Researcher: The target is the head decoration protein: MTVLTMSPTRGDLLKYELNASYCREAVTLKAGTNYALGSVLGRITASGKYRLSPDAEVVGDEGAEVATAVLIEAVDATAGDRTGLVVARGPAIVSKAALVFDASVDDAAKTAVKHAELSSAGIVPRDTA

The starting nanobody, numbered sequentially along its chain, is: EVQLQASGGGFVQPGGSLRLSCAASGATSNVFAMGWFRQAPGKEREFVSAIMYAVRVQHYYADSVKGRFTISRDNSKNTVYLQMNSLRAEDTATYYCAWAGEIEEGRYTLYWGQGTQVTVSS

Backbone model:
């Protein structure tokens, strides 16, 4: 086996939240993906399920292209929908370096859009030491 | 060091209104959020409302108070208010102001004020 790089812990990702019981929420993660801790998620309007937030609207998953939550535990939903714990609202601070994006978010400009969308939800990404 | 002074608690009948205020003083320049928590006897302290100082000011409310309570701030960002309308017996609690801010790069802290009592009873 190659040496696995340890994924960021919750403490590496979530630098501050004013109140855990308010900021966190259990959500349904759409099947088909192995979601890493730090996954940047959007809500699918039709089903209410969450998926990795793509750069642009995806037919059938409309709404998810707006980032609204960050996953704070790894969840393997490859074989079926799974429940995952997210930060869904602020006041909260997350580390930019610990965020994990959909493959379609593949440059700095697209990443900056996701940072702005999370900030609008009160989940403020920061360059932290 | 940040000090918080909360005031405005009191006795009110159901359906009545109160306005709480909380003034922060000291090293307050790096505030990122202020808010209100409450604690009824025998219960854990619970979140009520917060205001976050981001690019745009953002307001947050626990579900139990949405539509009835409004958080606001003065221009200095050092004083927050909680307007409590349509008060119910279950709003009876000691209300605590909280201040959250960055005291060093990447290091955040939380200061609490002394509580102010809100009693809603016939």
């Amino acid at each position: 086996m190659t040496v696995l790089t340890m994924s960021p812990t919750r403490g590496d990702l979530l630098k501050y939240e004013l109140n855990a019981s308010y900021c966190r929420e259990a959500v349904t993660l759409k099947a088909g993906t192995n979601y890493a801790l730090g996954s940047v998620l959007g809500r699918i309007t039709a089903s209410g399920k969450y998926r990795l937030s793509p750069d642009a609207e995806v037919v059938g998953d409309e709404g998810a292209e707006v980032a609204t939550a960050v996953l704070i535990e790894a969840v393997d939903a490859t074989a079926g929908d799974r429940t995952g714990l997210v930060v869904a609202r602020g006041p909260a601070i997350v580390s930019k370096a610990a965020l994990v994006f959909d493959a379609s978010v593949d440059d700095a400009a697209k990443t900056a859009v996701k940072h702005a969308e999370l900030s609008s939800a009160g989940i403020v990404p920061r360059d932290t030491a | 060091e940040v000090q918080l002074q909360a005031s405005g608690g009191g006795f009110v009948q159901p359906g009545g209104s109160l306005r709480l205020s909380c003034a922060a003083s000291g090293a307050t320049s790096n505030v990122f959020a202020m808010g209100w928590f409450r604690q009824a006897p025998g219960k854990e302290r619970e979140f009520v409302s917060a205001i976050m100082y981001a690019v745009r000011v953002q307001h947050y409310y626990a579900d139990s108070v949405k539509g009835r309570f409004t958080i606001s701030r003065d221009n200095s960002k050092n004083t927050v208010y909680l307007q409590m309308n349509s008060l119910r017996a279950e709003d009876t609690a000691t209300y605590y102001c909280a201040w959250a801010g960055e005291i060093e790069e990447g290091r955040y802290t939380l200061y609490w004020g002394q509580g102010t009592q809100v009693t809603v009873s016939s």

Modeller: All structures and binding effects here are computed predictions, not measurements.

Researcher: What does Met52Phe/Ala54Met/Arg56Met in the binder's CDR2 do?

Modeller: It is computed to be favorable and becomes the reference. Phe52 keeps methionine's contacts with target Pro91, Gly122 and Val124. Met54 reaches target Ile93 and Val124, where alanine has no lasting contact, and Met56 rests on target Ser120, which arginine only grazes. Fuller coverage of this largely nonpolar patch probably helps, though no change is isolated.

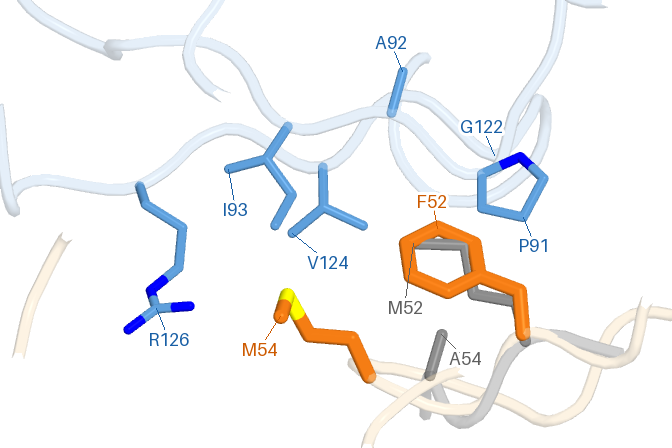
Met52Phe/Ala54Met beside target Pro91, Ile93 and Val124, with old side chains gray, new ones orange and target residues blue. Only one of the repeated predictions is pictured each time, with dashes for its possible hydrogen bonds; the text follows the consensus of the predictions, so the two can differ.

Researcher: How does Phe52Tyr/Val55Thr compare with that reference?

Modeller: It is far inferior by the score, and the complex cannot be modelled reliably. In the reference, Phe52 covers target Pro91 and Val124, while Val55 meets target Ser119 and Val124. Both changes introduce hydroxyls, which may be costly to bury there.

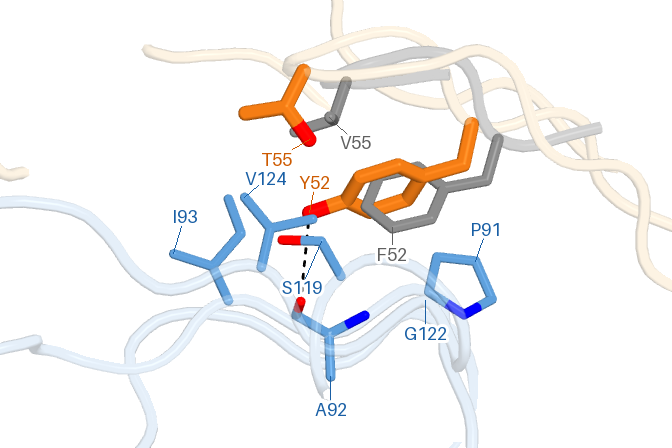
Phe52Tyr/Val55Thr with target Pro91, Ser119 and Val124.

Researcher: And Phe52Leu/Glu105Asp?

Modeller: This step is computed to be strongly unfavorable. It removes the ring over target Pro91 and shortens the side chain touching target Thr128. Lost reach is plausible, but the binder's placement is too uncertain to tell.

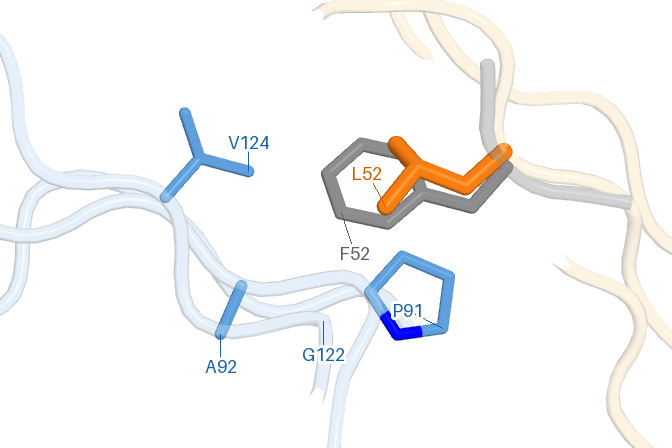
Phe52Leu with target Pro91, Gly122 and Val124.

Researcher: What about Ala50Lys/Leu110His?

Modeller: By the score it is far inferior, with no dependable binding geometry. Ala50 originally brushes target Leu18 and Pro91, and Leu110 brushes target Tyr16 and Leu18. A long, charged lysine may fit poorly in those nonpolar surroundings, although histidine could share the blame.

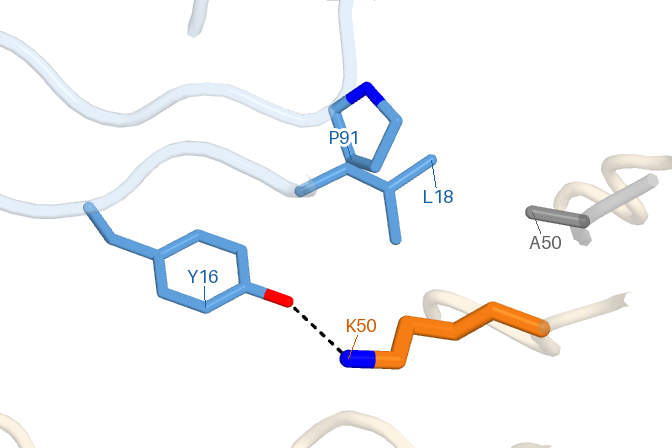
Ala50Lys near target Tyr16, Leu18 and Pro91.

Researcher: How does Ala50Met/Met56Gln fare?

Modeller: It is computed to be unfavorable. Met50 presses on target Leu18 but gives up alanine's light touch on Pro91. Gln56 makes less contact with target Ser120 than methionine does, and binder Val55 leaves target Ser119. These losses may outweigh the gain.

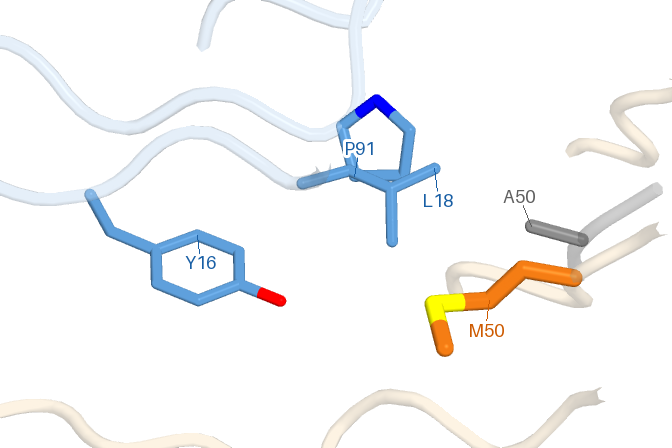
Ala50Met near target Tyr16, Leu18 and Pro91.

Researcher: What happens with Phe32Leu/Ala100Trp?

Modeller: The pair is computed to be highly unfavorable. In the reference, both binder positions lie against target Tyr16, and Phe32 also meets target Ile93. Tryptophan may overfill alanine's space, but there is no trustworthy structure to confirm it.

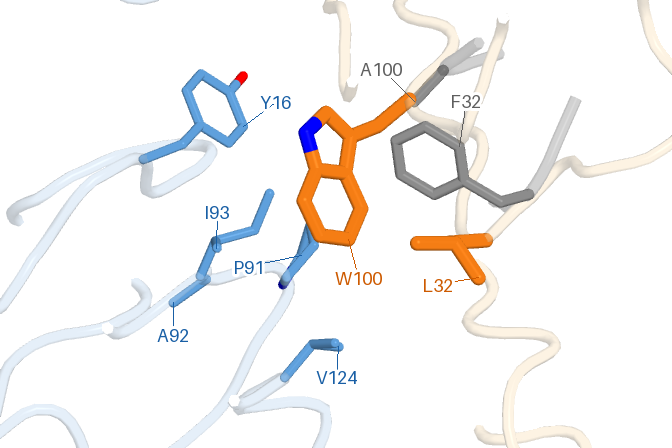
Phe32Leu/Ala100Trp with target Tyr16, Pro91 and Ile93.

Researcher: And Ala100His/Glu102Gly/Tyr108Phe in CDR3?

Modeller: That design is far inferior by the score and cannot be placed with confidence. Glycine removes Glu102's salt bridge to target Arg126, and phenylalanine lacks the hydroxyl of Tyr108, which hydrogen-bonds to that same arginine. Histidine also adds bulk beside target Tyr16. Any of these could contribute.

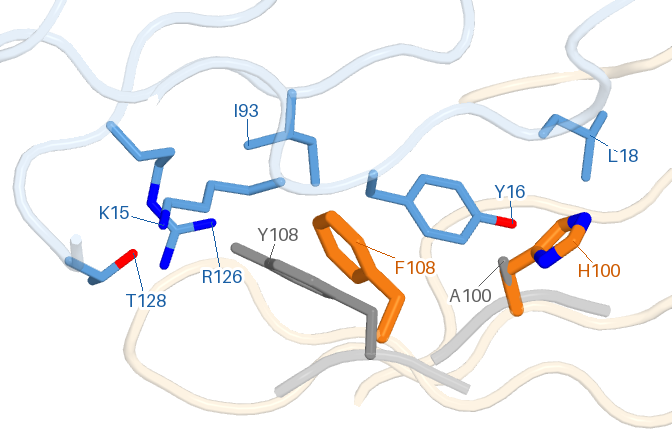
Ala100His/Tyr108Phe laid onto the reference pose, with target Lys15, Tyr16, Ile93 and Arg126.

Researcher: What about Gly101Ile/Leu110Gln?

Modeller: It is far superior by the score, and both changes enter the reference. Where leucine only skims target Tyr16 and Leu18, Gln110 hydrogen-bonds to Tyr16, suggesting that an amide suits this spot. Position 101 has no steady target contact before or after. Isoleucine might stiffen the loop, so the hydrogen bond cannot take sole credit.

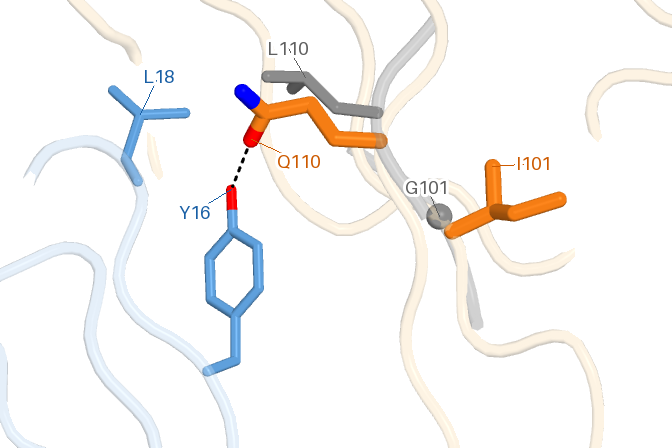
Gly101Ile/Leu110Gln with target Tyr16 and Leu18.

Researcher: How does Ala33Trp/Phe52Met/Met54Ala do?

Modeller: This step is computed to be strongly unfavorable. Trp33 turns alanine's faint contacts into packing on target Tyr16, Leu18 and Pro91, plus a hydrogen bond to Tyr16. Met52 keeps phenylalanine's partners, but Ala54 loses target Ile93 and Arg126 and scarcely reaches Val124. Binder Phe47, Ala50 and Val55 also lose contacts. Thinner CDR2 packing, displacement by tryptophan, or both may be responsible.

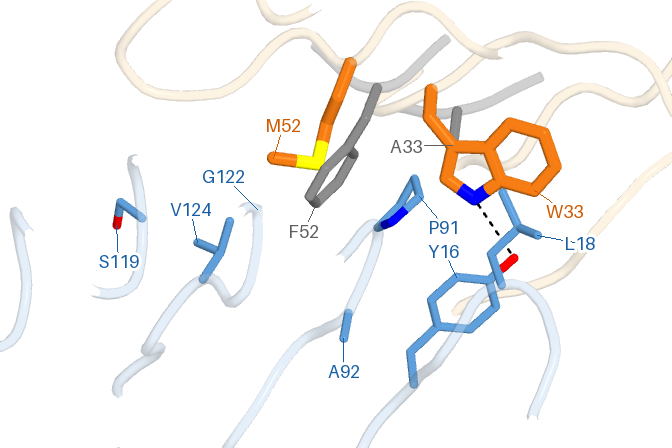
Ala33Trp/Phe52Met with target Tyr16, Leu18, Pro91 and Val124.

Researcher: And Phe32Val/Met34Ser in CDR1?

Modeller: It is computed to be favorable, so the pair is carried forward. Val32 gives up phenylalanine's contacts with target Tyr16 and Ile93, and position 34 stays out of steady contact. Binder Ala33 now settles on target Tyr16 and Pro91, and Ala50 on target Leu18, while Met56's packing and Gln58's hydrogen bond at target Ser120 are lost. Smaller side chains may let neighbors sit closer, though the contacts offer no clear explanation.

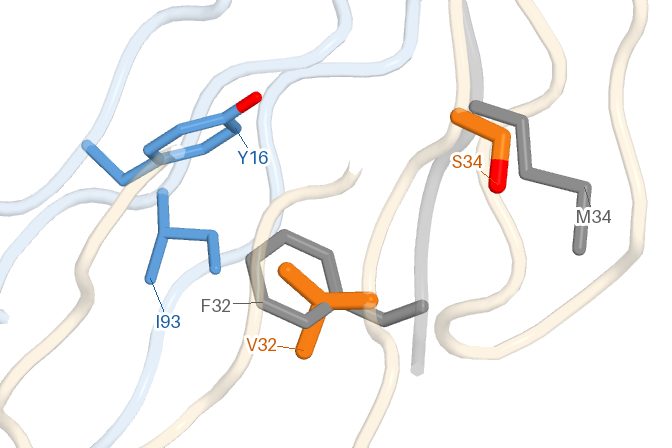
Phe32Val/Met34Ser with target Tyr16 and Ile93.

Researcher: What comes of Met54Tyr/Glu105Thr/Gly106Ile?

Modeller: The result is inferior by the score. Tyr54 retains methionine's partners and adds a hydrogen bond to target Arg126. Ile106 meets target Lys15, Arg126 and Thr128, where glycine only grazes Thr128. However, Thr105 loses glutamate's contact with target Thr128, and binder Ala50 and Val55 part from target Leu18 and Ser119, respectively. The additions may come at the expense of the overall fit.

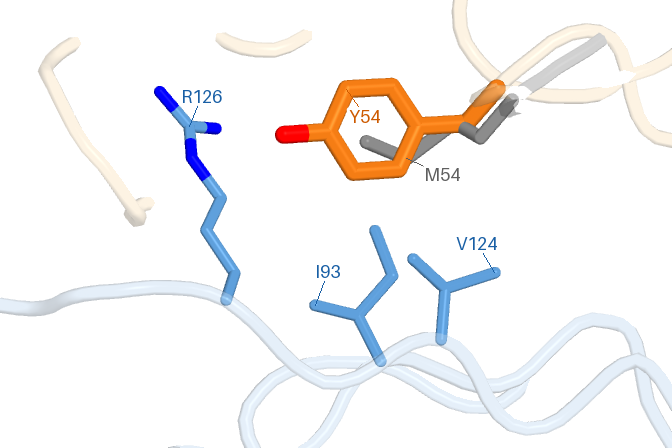
Met54Tyr with target Ile93, Val124 and Arg126.

Researcher: What about Val55Lys/Tyr108Trp?

Modeller: It is computed to be very unfavorable. Both positions keep their packing partners, but Trp108 lacks tyrosine's hydrogen bond to target Arg126. Binder Ala33 and Ala50 lose target Pro91, and Ala50 also loses target Leu18. The missing bond, the larger ring or lysine's charge beside target Val124 could each matter.

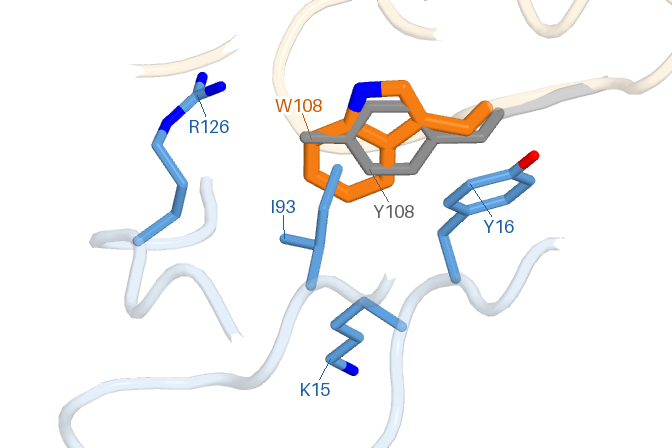
Tyr108Trp with target Lys15, Tyr16, Ile93 and Arg126.

Researcher: How does Ala50Leu/Met56Tyr compare?

Modeller: By the score, it is far inferior. Leu50 meets target Leu18 and Pro91 just as alanine does, and Tyr56 remains marginal near target Ser120. Binder Ala33 and Phe37 lose target Pro91 and Asn19, respectively, and Gln110 loses a hydrogen bond to target Leu18's backbone. Together with the lysine and methionine variants, this suggests that position 50 has little spare room.

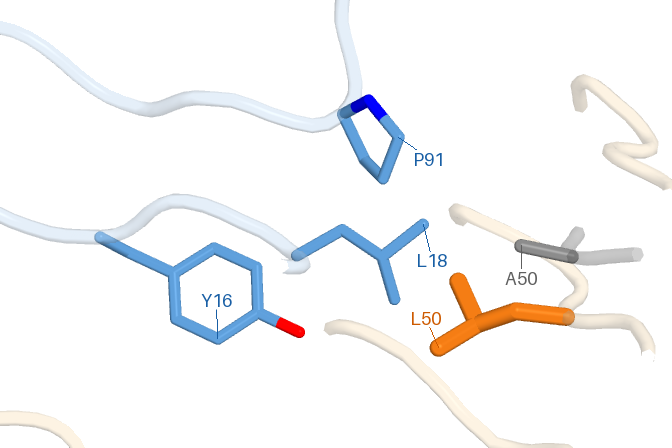
Ala50Leu near target Tyr16, Leu18 and Pro91.

Researcher: And Met54Gln/Gln58Asn?

Modeller: This pair is computed to be unfavorable. Gln54 still touches target Ile93 and Val124, and trades packing on Arg126 for a hydrogen bond. Asn58, a carbon shorter than glutamine, loses the bond to target Ser119's backbone. Binder Val32 gains target Tyr16, but binder Ala33, Ala50 and Val55 shed contacts. Shorter reach at 58 and greater polarity at 54 are both plausible causes.

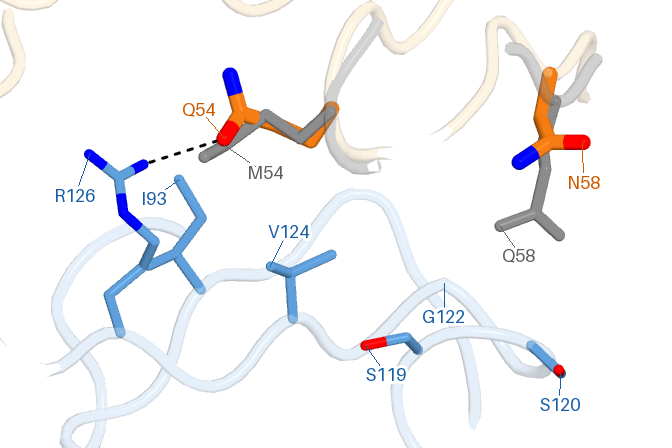
Met54Gln/Gln58Asn with target Ile93, Ser119, Val124 and Arg126.

Researcher: What does Phe52Leu/Val55Lys do?

Modeller: It is far inferior by the score. Phe52 spans target Pro91, Ala92, Ile93, Gly122 and Val124, of which leucine keeps only Pro91 and Gly122. Lys55 loses valine's contacts with target Ser119 and Val124, and binder Ala33, Ala50 and Tyr60 also lose packing. The nonpolar patch appears to be left poorly covered.

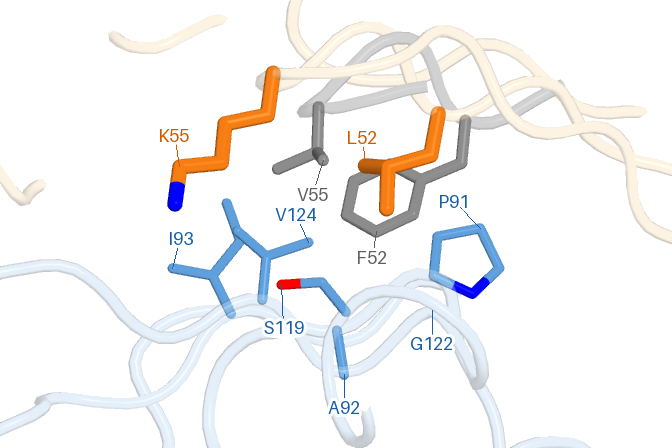
Phe52Leu/Val55Lys with target Pro91, Ile93, Ser119 and Val124.

Researcher: Which design is best overall?

Modeller: The one carrying Phe32Val/Met34Ser/Met52Phe/Ala54Met/Arg56Met/Gly101Ile/Leu110Gln. It is far superior to the start by the score, with a confidently predicted interface. Its sequence is: EVQLQASGGGFVQPGGSLRLSCAASGATSNVVASGWFRQAPGKEREFVSAIFYMVMVQHYYADSVKGRFTISRDNSKNTVYLQMNSLRAEDTATYYCAWAIEIEEGRYTQYWGQGTQVTVSS

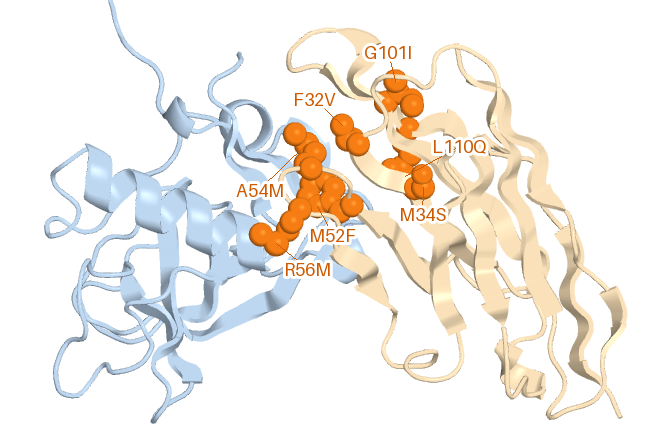
The final complex, with the target pale blue, the binder pale orange and side chains that differ from the start as orange spheres.

Researcher: What does this target want from a binder?

Modeller: The predictions favor nonpolar coverage of target Pro91, Ile93 and Val124 by the binder's aromatic Phe52, flexible Met54 and compact Val55. They favor small side chains at binder positions 33, 50 and 100, facing target Tyr16, Leu18 and Pro91. The framework aromatics Phe37, Phe47 and Tyr60, never varied, cover the surface around target Leu18 and Tyr22.

The preferred design also supplies polar partners: Glu102 and Tyr108 for target Arg126, Gln58 for target Ser119's backbone, and Gln110 for target Tyr16 and Leu18's backbone.

The predictions disfavor enlarging those alanines, replacing Phe52, making position 55 polar or charged, and removing those polar partners, even when new contacts appear elsewhere. Because every step combines changes, each preference for a single position remains an inference.